The chemical problem on this ArsC/Spx/MgsR family protein from Lactococcus garvieae is to cover exposed hydrophobic side chains while satisfying the charges and loop backbone groups around them. Burial pushes water away, so any polar group that gets covered needs a new partner.

The target sequence: MQNKTNRFIENRILIIRKMITLYYTLSSNSSKRALDWFQSRDIKVCKKRSFEVTREDLIRILLLSETGFSVFLKNRRNTGQEIKNKLDFIETLTFEEAVNYIVVHPEVMRFPITFDNKRLLVGFHIEEIRQFIPRGHRLHNNNNKK

The starting design, a helical minibinder of 79 residues: MTKEEKLERAEEKFNRVREVAKLGPDADKELAEAIAEFGEAVVEAAEDPEELKELLEAFKIHVLPILWDYRVMRKRAEQ

Predicted starting complex, target first:
């Protein structure tokens, strides 16, 4: 029907990402731990630096989040005044403005960020990062090590 | 109802969500009701689990901006 422009059902195209994506910084010990954890288990991930964050990936992360932007934003309490000002500014923006702002100001985000089409983890947590082990992968590793 | 009619009903409910969100920062109850009605229409339109997942993802990604912007409106009205 010709009157369906900007329809909900027509705007549900999202990039389906089956491969694990890992966003990281060079200065973060938890980023290094996440990178080493995946490498030591031969689990392939798409590694991206913090400045490579895209609008599409932010939307995907937000879809996976239960707490909206706060899941990946730095804790205001633990940041310097410059970051506090940026976090406060984000709170005044519309959704579209906030997403666009964060893409160009990734310093407001916490890293590492690990996600695929089903799961999201912000930070490094030895118990929780295990959710990213592919089905069957442990059996292959066990066969090669014992 | 046909599949197309169910999808059109879901679209109508989404349009209602957008309209209610514009009514002001004090429409919390009406907005919650509109969102619930939209979600019900989305569930009714899905014919199998795979489609339900796709439609619920679309539901979530379309509602998130509206809720964020509504929250901003509420904050502005407080001061």
């Amino acid at each position: 029907m010709q009157n369906k422009t900007n329809r909900f059902i027509e705007n549900r195209i999202l990039i389906i990402r089956k491969m694990i994506t890992l966003y990281y910084t060079l200065s973060s010990n938890s980023s290094k731990r996440a990178l080493d954890w995946f490498q030591s288990r031969d689990i392939k991930v798409c590694k991206k630096r913090s400045f490579e964050v895209t609008r599409e990936d932010l939307i995907r992360i937000l879809l996976l989040s239960e707490t909206g932007f706060s899941v990946f934003l730095k804790n205001r309490r633990n940041t310097g005044q410059e970051i506090k000002n940026k976090l406060d500014f984000i709170e005044t923006l519309t959704f579209e403005e906030a997403v666009n702002y964060i893409v160009v100001h990734p310093e407001v985000m916490r890293f590492p960020i690990t996600f695929d089409n089903k799961r999201l983890l912000v930070g490094f947590h030895i118990e929780e990062i295990r959710q990213f082990i592919p089905r069957g992968h442990r059996l292959h590793n066990n066969n090669n090590k014992k | 109802m046909t599949k197309e009619e169910k999808l059109e009903r879901a679209e109508e409910k989404f349009n209602r969500v957008r309209e209610v969100a514009k009514l002001g920062p004090d429409a919390d109850k009406e907005l919650a009701e509109a969102i619930a009605e939209f979600g019900e229409a989305v569930v009714e339109a899905a014919e199998d689990p795979e489609e339900l997942k796709e439609l619920l993802e679309a539901f979530k990604i379309h509602v998130l901006p509206i809720l964020w912007d509504y929250r901003v409106m509420r904050k502005r009205a407080e001061q």

All structures here are computed, and the effect of each substitution is inferred from the predicted interface rather than measured.

At the start, all three binder helices meet the target's Phe8. The third also runs past the target's Leu63 and Phe95 to the stretch from Glu91 to Thr94. Each candidate is built on the baseline, the best design so far, and compared with it.

The first candidate changes His62 to Tyr and Leu64 to Met. His62 rests against the target's Phe8 and Asn11, while Leu64 only grazes its Leu62 and Phe95. If these substitutions are introduced, binding is predicted to weaken, so the baseline stays. Tyr62 hydrogen-bonds to Asn11 and Met64 settles against Leu62 and Phe95, but the binder's Glu8 and Glu11 lose contacts with the target's Arg7 and Phe8. Those losses may outweigh the local gains.

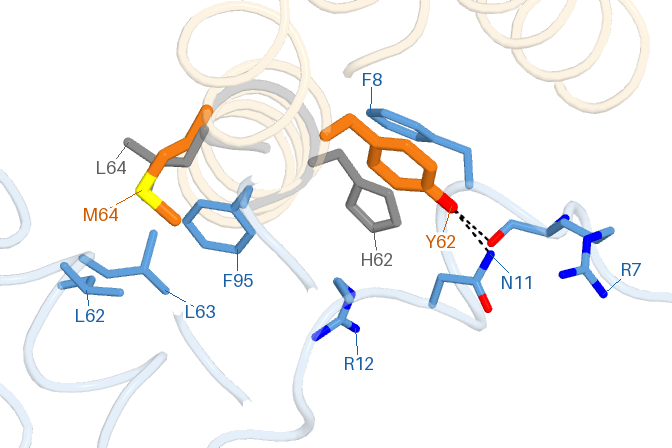
His62 to Tyr and Leu64 to Met near the target's Phe8, Asn11, Leu62 and Phe95, with old side chains gray, new ones orange and target residues blue. The close-ups each come from a single predicted structure, whose polar contacts are dashed; the text follows the consensus of the predictions, so the two can differ.

Next come Glu57 to Asp and Val72 to Leu. Glu57 lies against the target's Leu63, and Val72 hardly reaches its Glu91, Thr92 and Leu93. Following these substitutions, the target is expected to be bound better, and both enter the baseline. Asp57 draws back from Leu63, while Leu72 packs against Thr92 and Thr94. The longer hydrophobic side chain plausibly fills a gap, though the two effects cannot be separated.

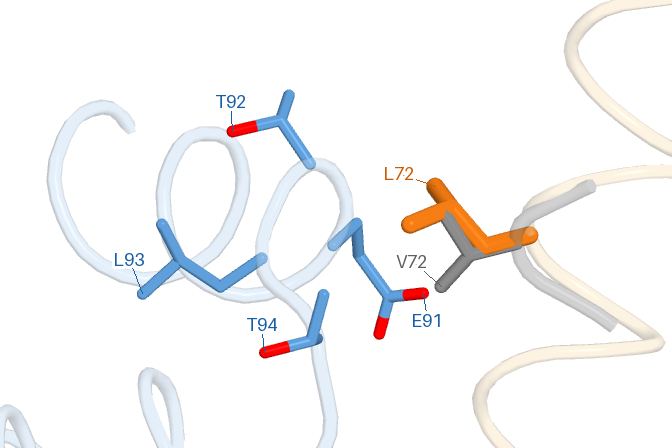
Val72 to Leu beside target residues Glu91 to Thr94.

Phe59 to Leu is paired with Lys75 to Ala. Phe59 brushes the target's Phe8, and Lys75 forms a salt bridge with its Glu91. The binder bearing this pair is predicted to stick less well than the baseline. Leu59 remains marginal, Ala75 has no steady contact, and the binder's Arg76 loses its hydrogen bond to the target's Thr92 backbone. Removing the charge pair probably loosens this end of the helix.

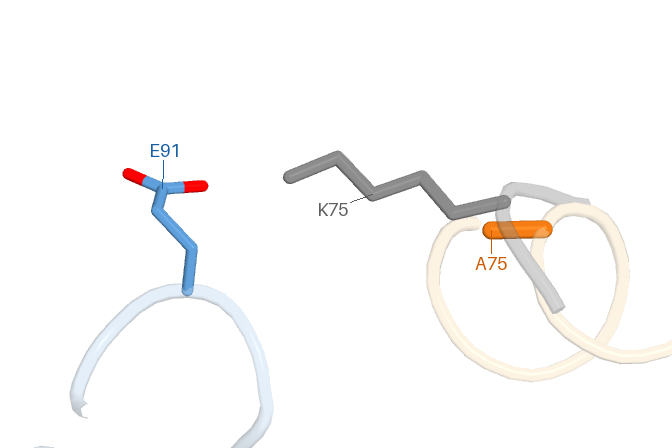
Lys75 to Ala opposite the target's Glu91.

Another candidate combines Glu11 to Lys with Arg76 to Tyr. Glu11 lies along the target's Arg7, Phe8 and Ile9, hydrogen-bonding to the backbone of the last two, and Arg76 bonds to its Thr92 backbone. With these introduced, modelled binding weakens sharply. Neither new residue holds a contact, the pose shifts, and other first-helix contacts disappear. Lysine cannot accept backbone hydrogen bonds as a carboxylate does, which may contribute alongside the loss of Arg76.

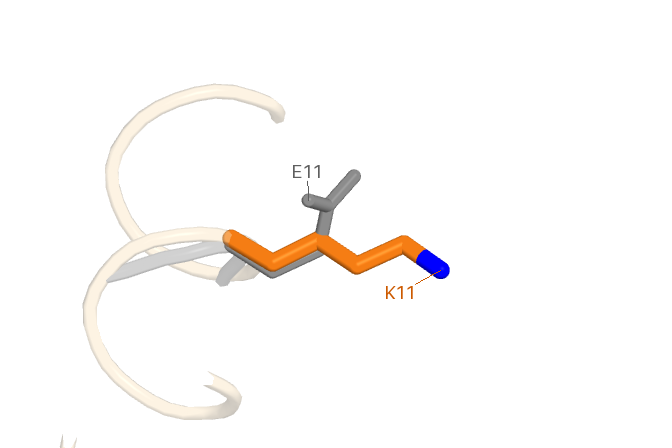
Glu11 to Lys, with the baseline binder laid onto the candidate's pose and no target residue drawn.

Glu8 to Gln and Glu11 to Pro both fall in the first helix. Glu8 forms a salt bridge with the target's Arg7, and Glu11 holds its Phe8 and Ile9 backbone. Following this change, the target is predicted to be bound worse. Gln8 has no steady partner and Pro11 only skims Phe8. The lost polar contacts are a likely cause, and proline may also distort the helix.

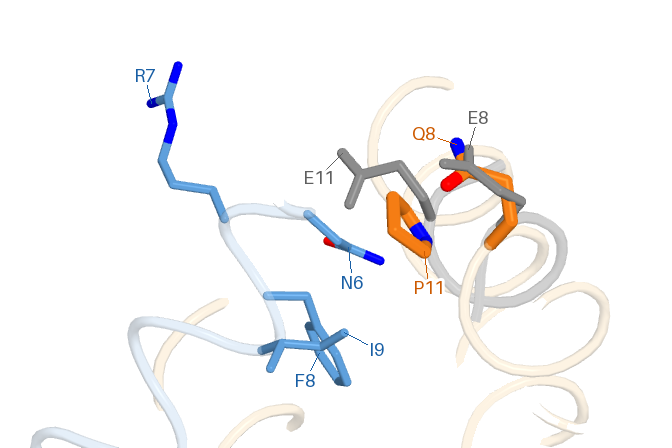
Glu11 to Pro and Glu8 to Gln beside target residues Asn6 to Ile9.

Glu11 to Asp comes with Asp69 to Tyr. Glu11 has the same backbone contacts, while Asp69 sits against the target's Thr94 and hydrogen-bonds to its Phe95 backbone. The binder bearing both is expected to stick far worse. No reliable pose emerges, so new contacts cannot be read. A shorter reach at 11 and a bulky ring replacing the carboxylate at 69 could disturb both ends of the interface.

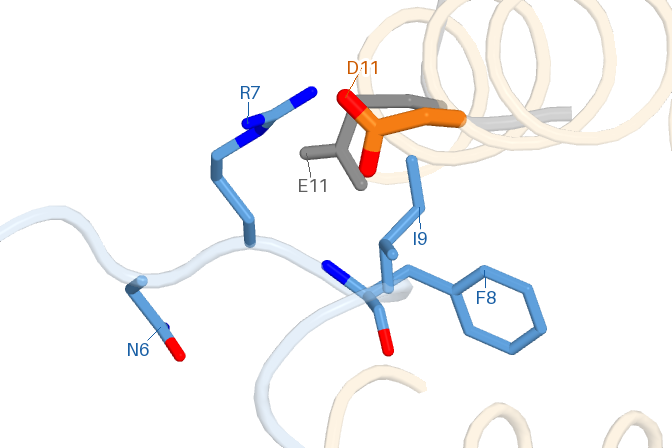
Glu11 to Asp near target residues Asn6 to Ile9, with the candidate laid onto the baseline's pose.

The next pair is Val42 to Met and Trp68 to Gln. Val42 touches the target's Phe8. Trp68 spans its Phe69, Ile90, Glu91, Thr94 and Phe95 and hydrogen-bonds to the Leu93 backbone. If these are introduced, predicted binding falls steeply, and the binder has no dependable placement. Glutamine cannot supply the indole's broad nonpolar face, which seems the likelier cause, although Met42 might also crowd Phe8.

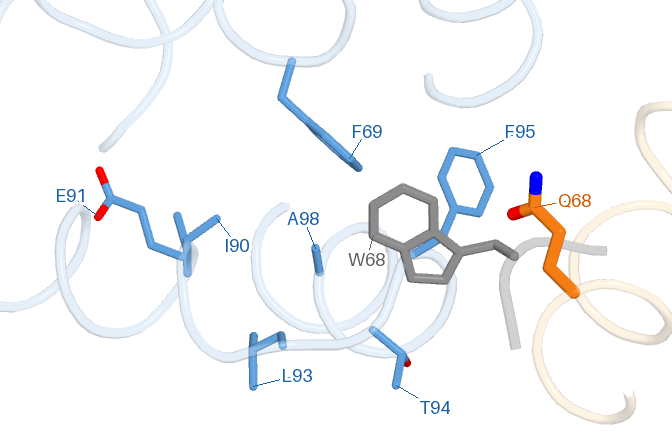
Trp68 to Gln among the target's Phe69, Ile90, Glu91, Leu93, Thr94 and Phe95.

Phe59 to Arg accompanies Lys75 to Tyr, replacing a light touch on the target's Phe8 and the salt bridge to its Glu91. After these substitutions, the target is predicted to be bound far worse. The pose is too uncertain to interpret. Tyrosine offers Glu91 no positive charge, and arginine may be poorly accommodated in place of a hydrophobic ring.

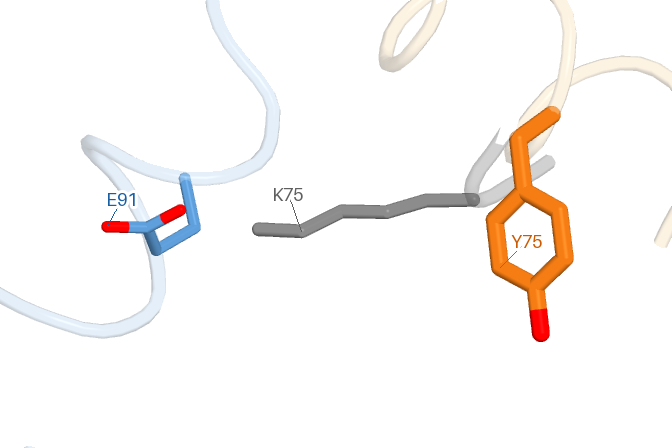
Lys75 to Tyr near the target's Glu91, with the candidate laid onto the baseline's pose.

Phe14 to Met is tried with Leu72 to Asn. Phe14 contacts the target's Phe8, and Leu72 covers its Thr92 and Thr94. This binder is expected to stick less well than the baseline. Met14 still meets Phe8, while Asn72 trades the threonine packing for a hydrogen bond to the target's Leu93 backbone. That appears a poor exchange, though the binder's Glu11 also loses its backbone bonds.

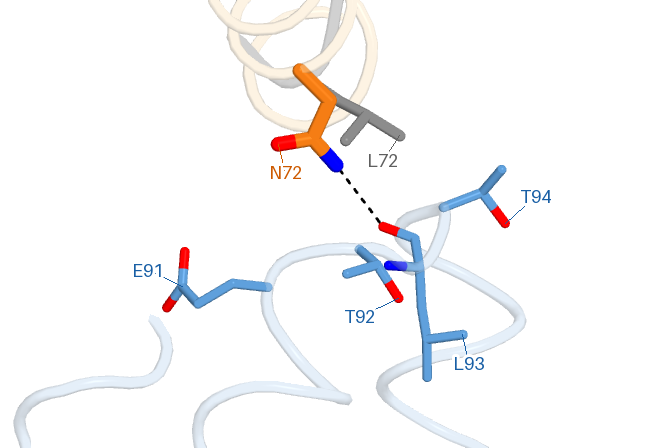
Leu72 to Asn beside target residues Glu91 to Thr94.

Glu54 to Val is combined with Leu64 to Met. Glu54 just reaches the target's Leu14, and Leu64 grazes its Leu62 and Phe95. If both are introduced, binding is predicted to improve, and they are carried forward. Met64 packs against Leu62 and Phe95, while Val54 lightly touches the target's Leu14 and Ile16. The binder's Ala58 and Ile61 now meet Leu14 too, although the first helix loses Ile9. Better hydrophobic coverage is a reasonable explanation, but Met64 made the same contacts in the unsuccessful pairing with Tyr62 and cannot take sole credit.

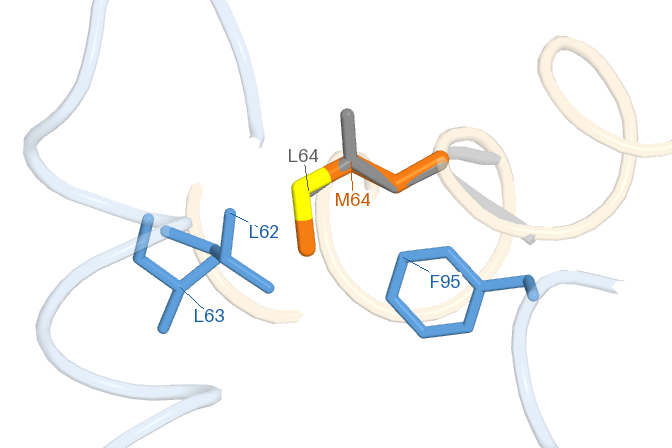
Leu64 to Met by the target's Leu62, Leu63 and Phe95.

Glu11 to Asp now comes with Phe38 to His. In this baseline, Glu11 hydrogen-bonds to the target's Phe8 backbone and Phe38 rests against that residue. Following these substitutions, modelled binding is weaker. Both new residues touch Phe8, but the hydrogen bond is gone. Aspartate may be too short to make it, and histidine is a more polar neighbor for an aromatic ring.

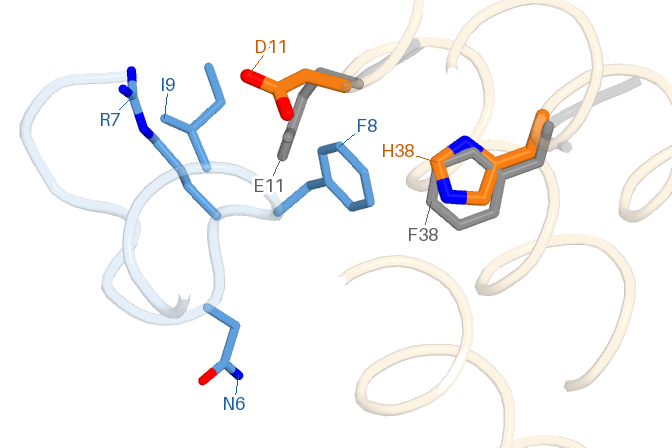
Glu11 to Asp and Phe38 to His near target residues Asn6 to Ile9.

Ala58 to Gly and Pro65 to Gly alter the third helix, where Ala58 meets the target's Phe8, Ile9 and Leu14, and Pro65 its Phe95. The binder bearing both is predicted to stick about as well as the baseline, which is retained. The glycines only skim Phe8 and Phe95. New contacts elsewhere, including a bond from the binder's Glu11 to the target's Ile9 backbone, may compensate.

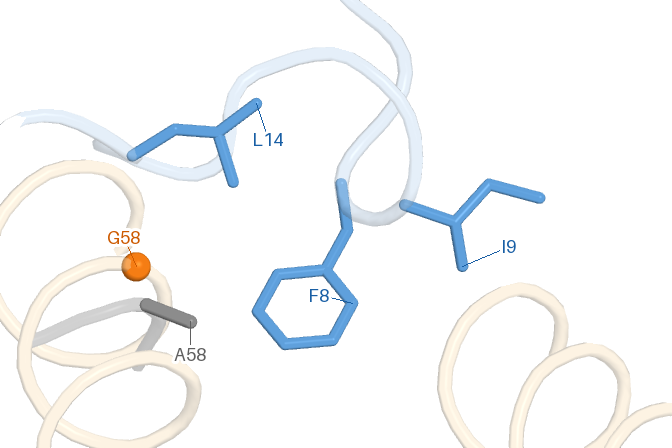
Ala58 to Gly beside the target's Phe8, Ile9 and Leu14.

His62 to Val is paired with Leu72 to His. His62 touches the target's Phe8, and Leu72 its Thr92 and Thr94. If these are introduced, binding is expected to weaken. Val62 keeps Phe8. His72 keeps Thr92 and bonds to the target's Glu91 and Leu93 backbone, but Thr94 packing and the salt bridge from the binder's Lys75 are lost. Again, added hydrogen bonds seem not to make up for leucine's fit.

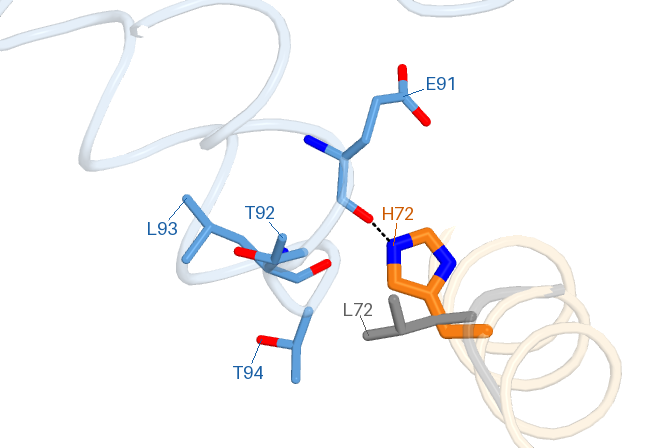
Leu72 to His beside target residues Glu91 to Thr94.

Glu8 to Gln is next joined with Asp69 to Tyr. Glu8 now has no steady target contact, while Asp69 holds the target's Thr94 and Phe95 backbone. Following this pair, the target is predicted to be bound far worse, with no trustworthy pose. Suspicion falls on Tyr69, since both candidates carrying it behave this way, though it is never tested alone.

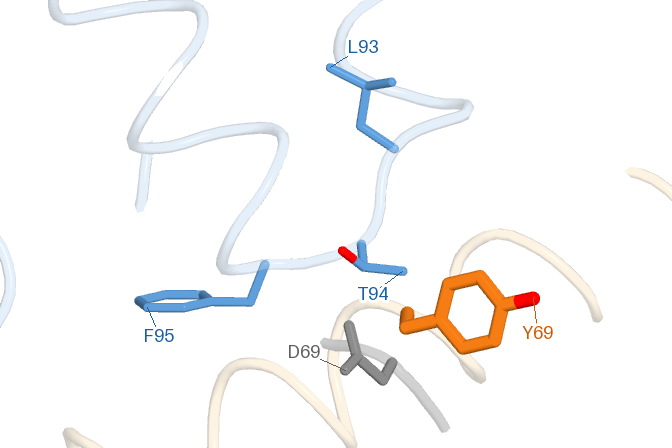
Asp69 to Tyr near the target's Leu93, Thr94 and Phe95, with the candidate laid onto the baseline's pose.

Pro65 to Ala comes with Lys75 to Arg. Pro65 lies against the target's Phe95, and Lys75 engages its Glu91 by salt bridge and backbone hydrogen bond. This binder is expected to stick about as well as the baseline and does not replace it. Both new residues reproduce the old contacts, suggesting that either long cation can serve Glu91.

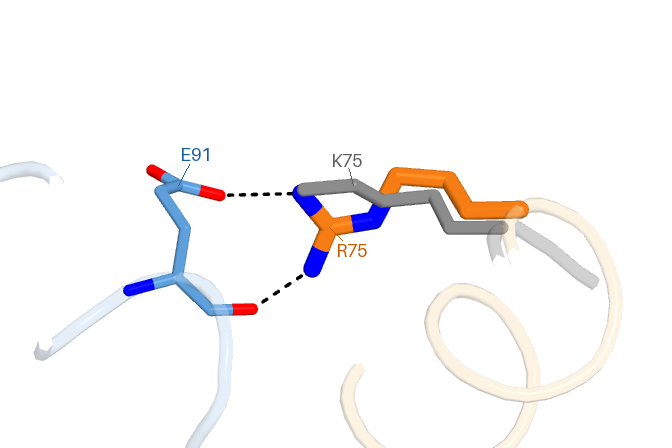
Lys75 to Arg opposite the target's Glu91.

Ala58 to Ser and Pro65 to Ala revisit the positions facing the target's Phe8, Ile9 and Leu14, and its Phe95. With these introduced, predicted binding stays about the same, as does the baseline. Ser58 keeps Phe8 and bonds to its backbone but gives up Ile9 and Leu14, while Ala65 keeps Phe95. Small residues appear interchangeable here.

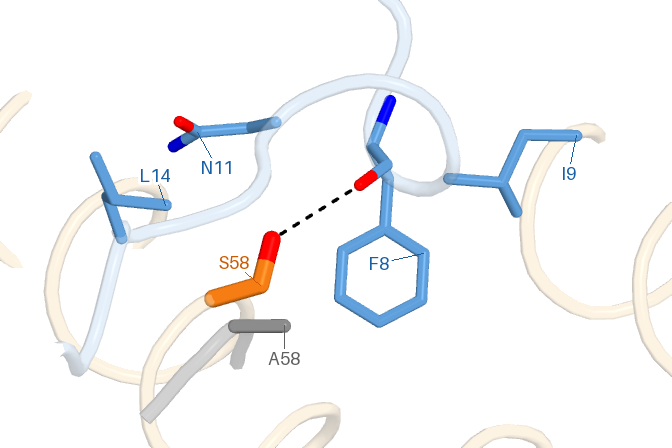
Ala58 to Ser near the target's Phe8, Ile9, Asn11 and Leu14.

Glu4 to Phe is combined with Leu7 to Val. Glu4 has no lasting target contact, and Leu7 brushes the target's Phe8 and Ile9. Following these substitutions, the target is predicted to be bound less well. Phe4 grazes the target's Ile9 and Arg12, Val7 packs against Phe8, and the pose shifts. Contacts are both gained and lost, and do not clearly explain the result.

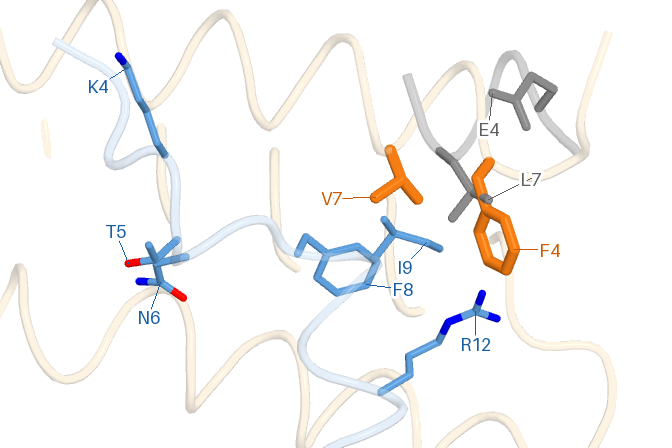
Leu7 to Val and Glu4 to Phe near the target's Asn6, Phe8, Ile9 and Arg12.

Glu8 to Phe is paired with Leu72 to Asp. Glu8 lacks a steady partner, while Leu72 covers the target's Thr92 and Thr94. The binder bearing both is expected to stick far worse, and no credible pose is found. Aspartate would remove hydrophobic packing and put negative charge near the target's Glu91, although the new phenylalanine may contribute.

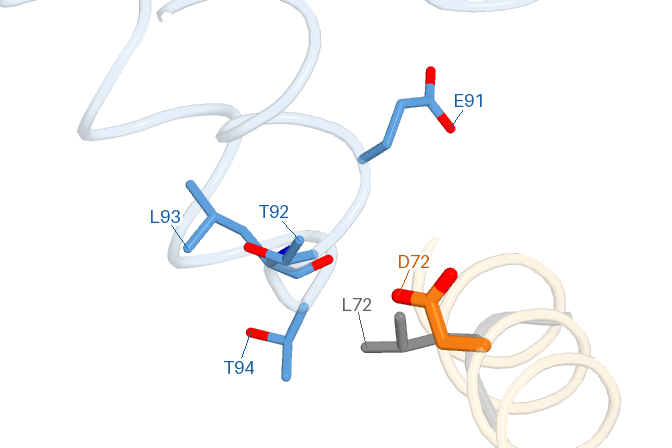
Leu72 to Asp near target residues Glu91 to Thr94, with the candidate laid onto the baseline's pose.

The best design overall carries Glu54 to Val, Glu57 to Asp, Leu64 to Met and Val72 to Leu. Its modelled interface is confident, and it is predicted to bind far better than the starting design.

The final sequence: MTKEEKLERAEEKFNRVREVAKLGPDADKELAEAIAEFGEAVVEAAEDPEELKVLLDAFKIHVMPILWDYRLMRKRAEQ

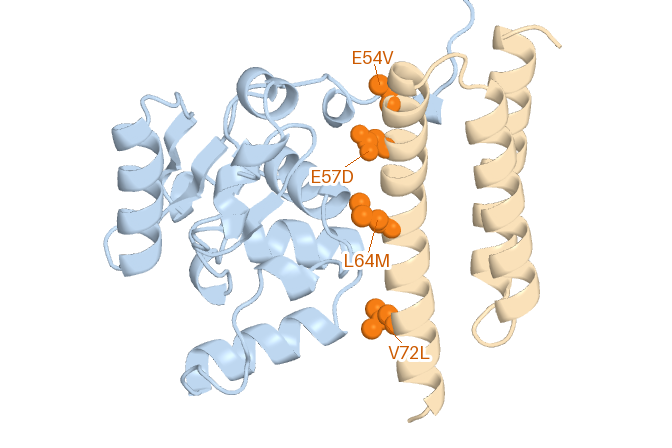
The whole final complex, with the target pale blue, the binder pale orange and side chains that differ from the start as orange spheres.

On this target, the predictions favor hydrophobic coverage held in place by polar contacts, with the caution that every substitution was tested in a pair. The target's Phe8 is surrounded by the binder's Ala10, Phe38, Val42, Ala58 and His62, with glutamate preferred at 11 to reach its backbone. Along the third helix, the favored arrangement puts Ile61 against the target's Ile13, Leu14 and Leu63, Met64 against Leu62 and Phe95, the large Trp68 ring against Phe69, Thr94 and Phe95, and Leu72 over Thr92 and Thr94. The binder's Asp69 and Arg76 supply backbone hydrogen bonds, while Arg71 and a lysine or arginine at 75 pair with the target's Glu91. Binder positions 58 and 65 tolerate several small residues. The predictions argue against shortening or reversing the charge of Glu11, shrinking Trp68, putting a bulky ring at 69, making 72 polar or acidic, and removing the positive charge at 75.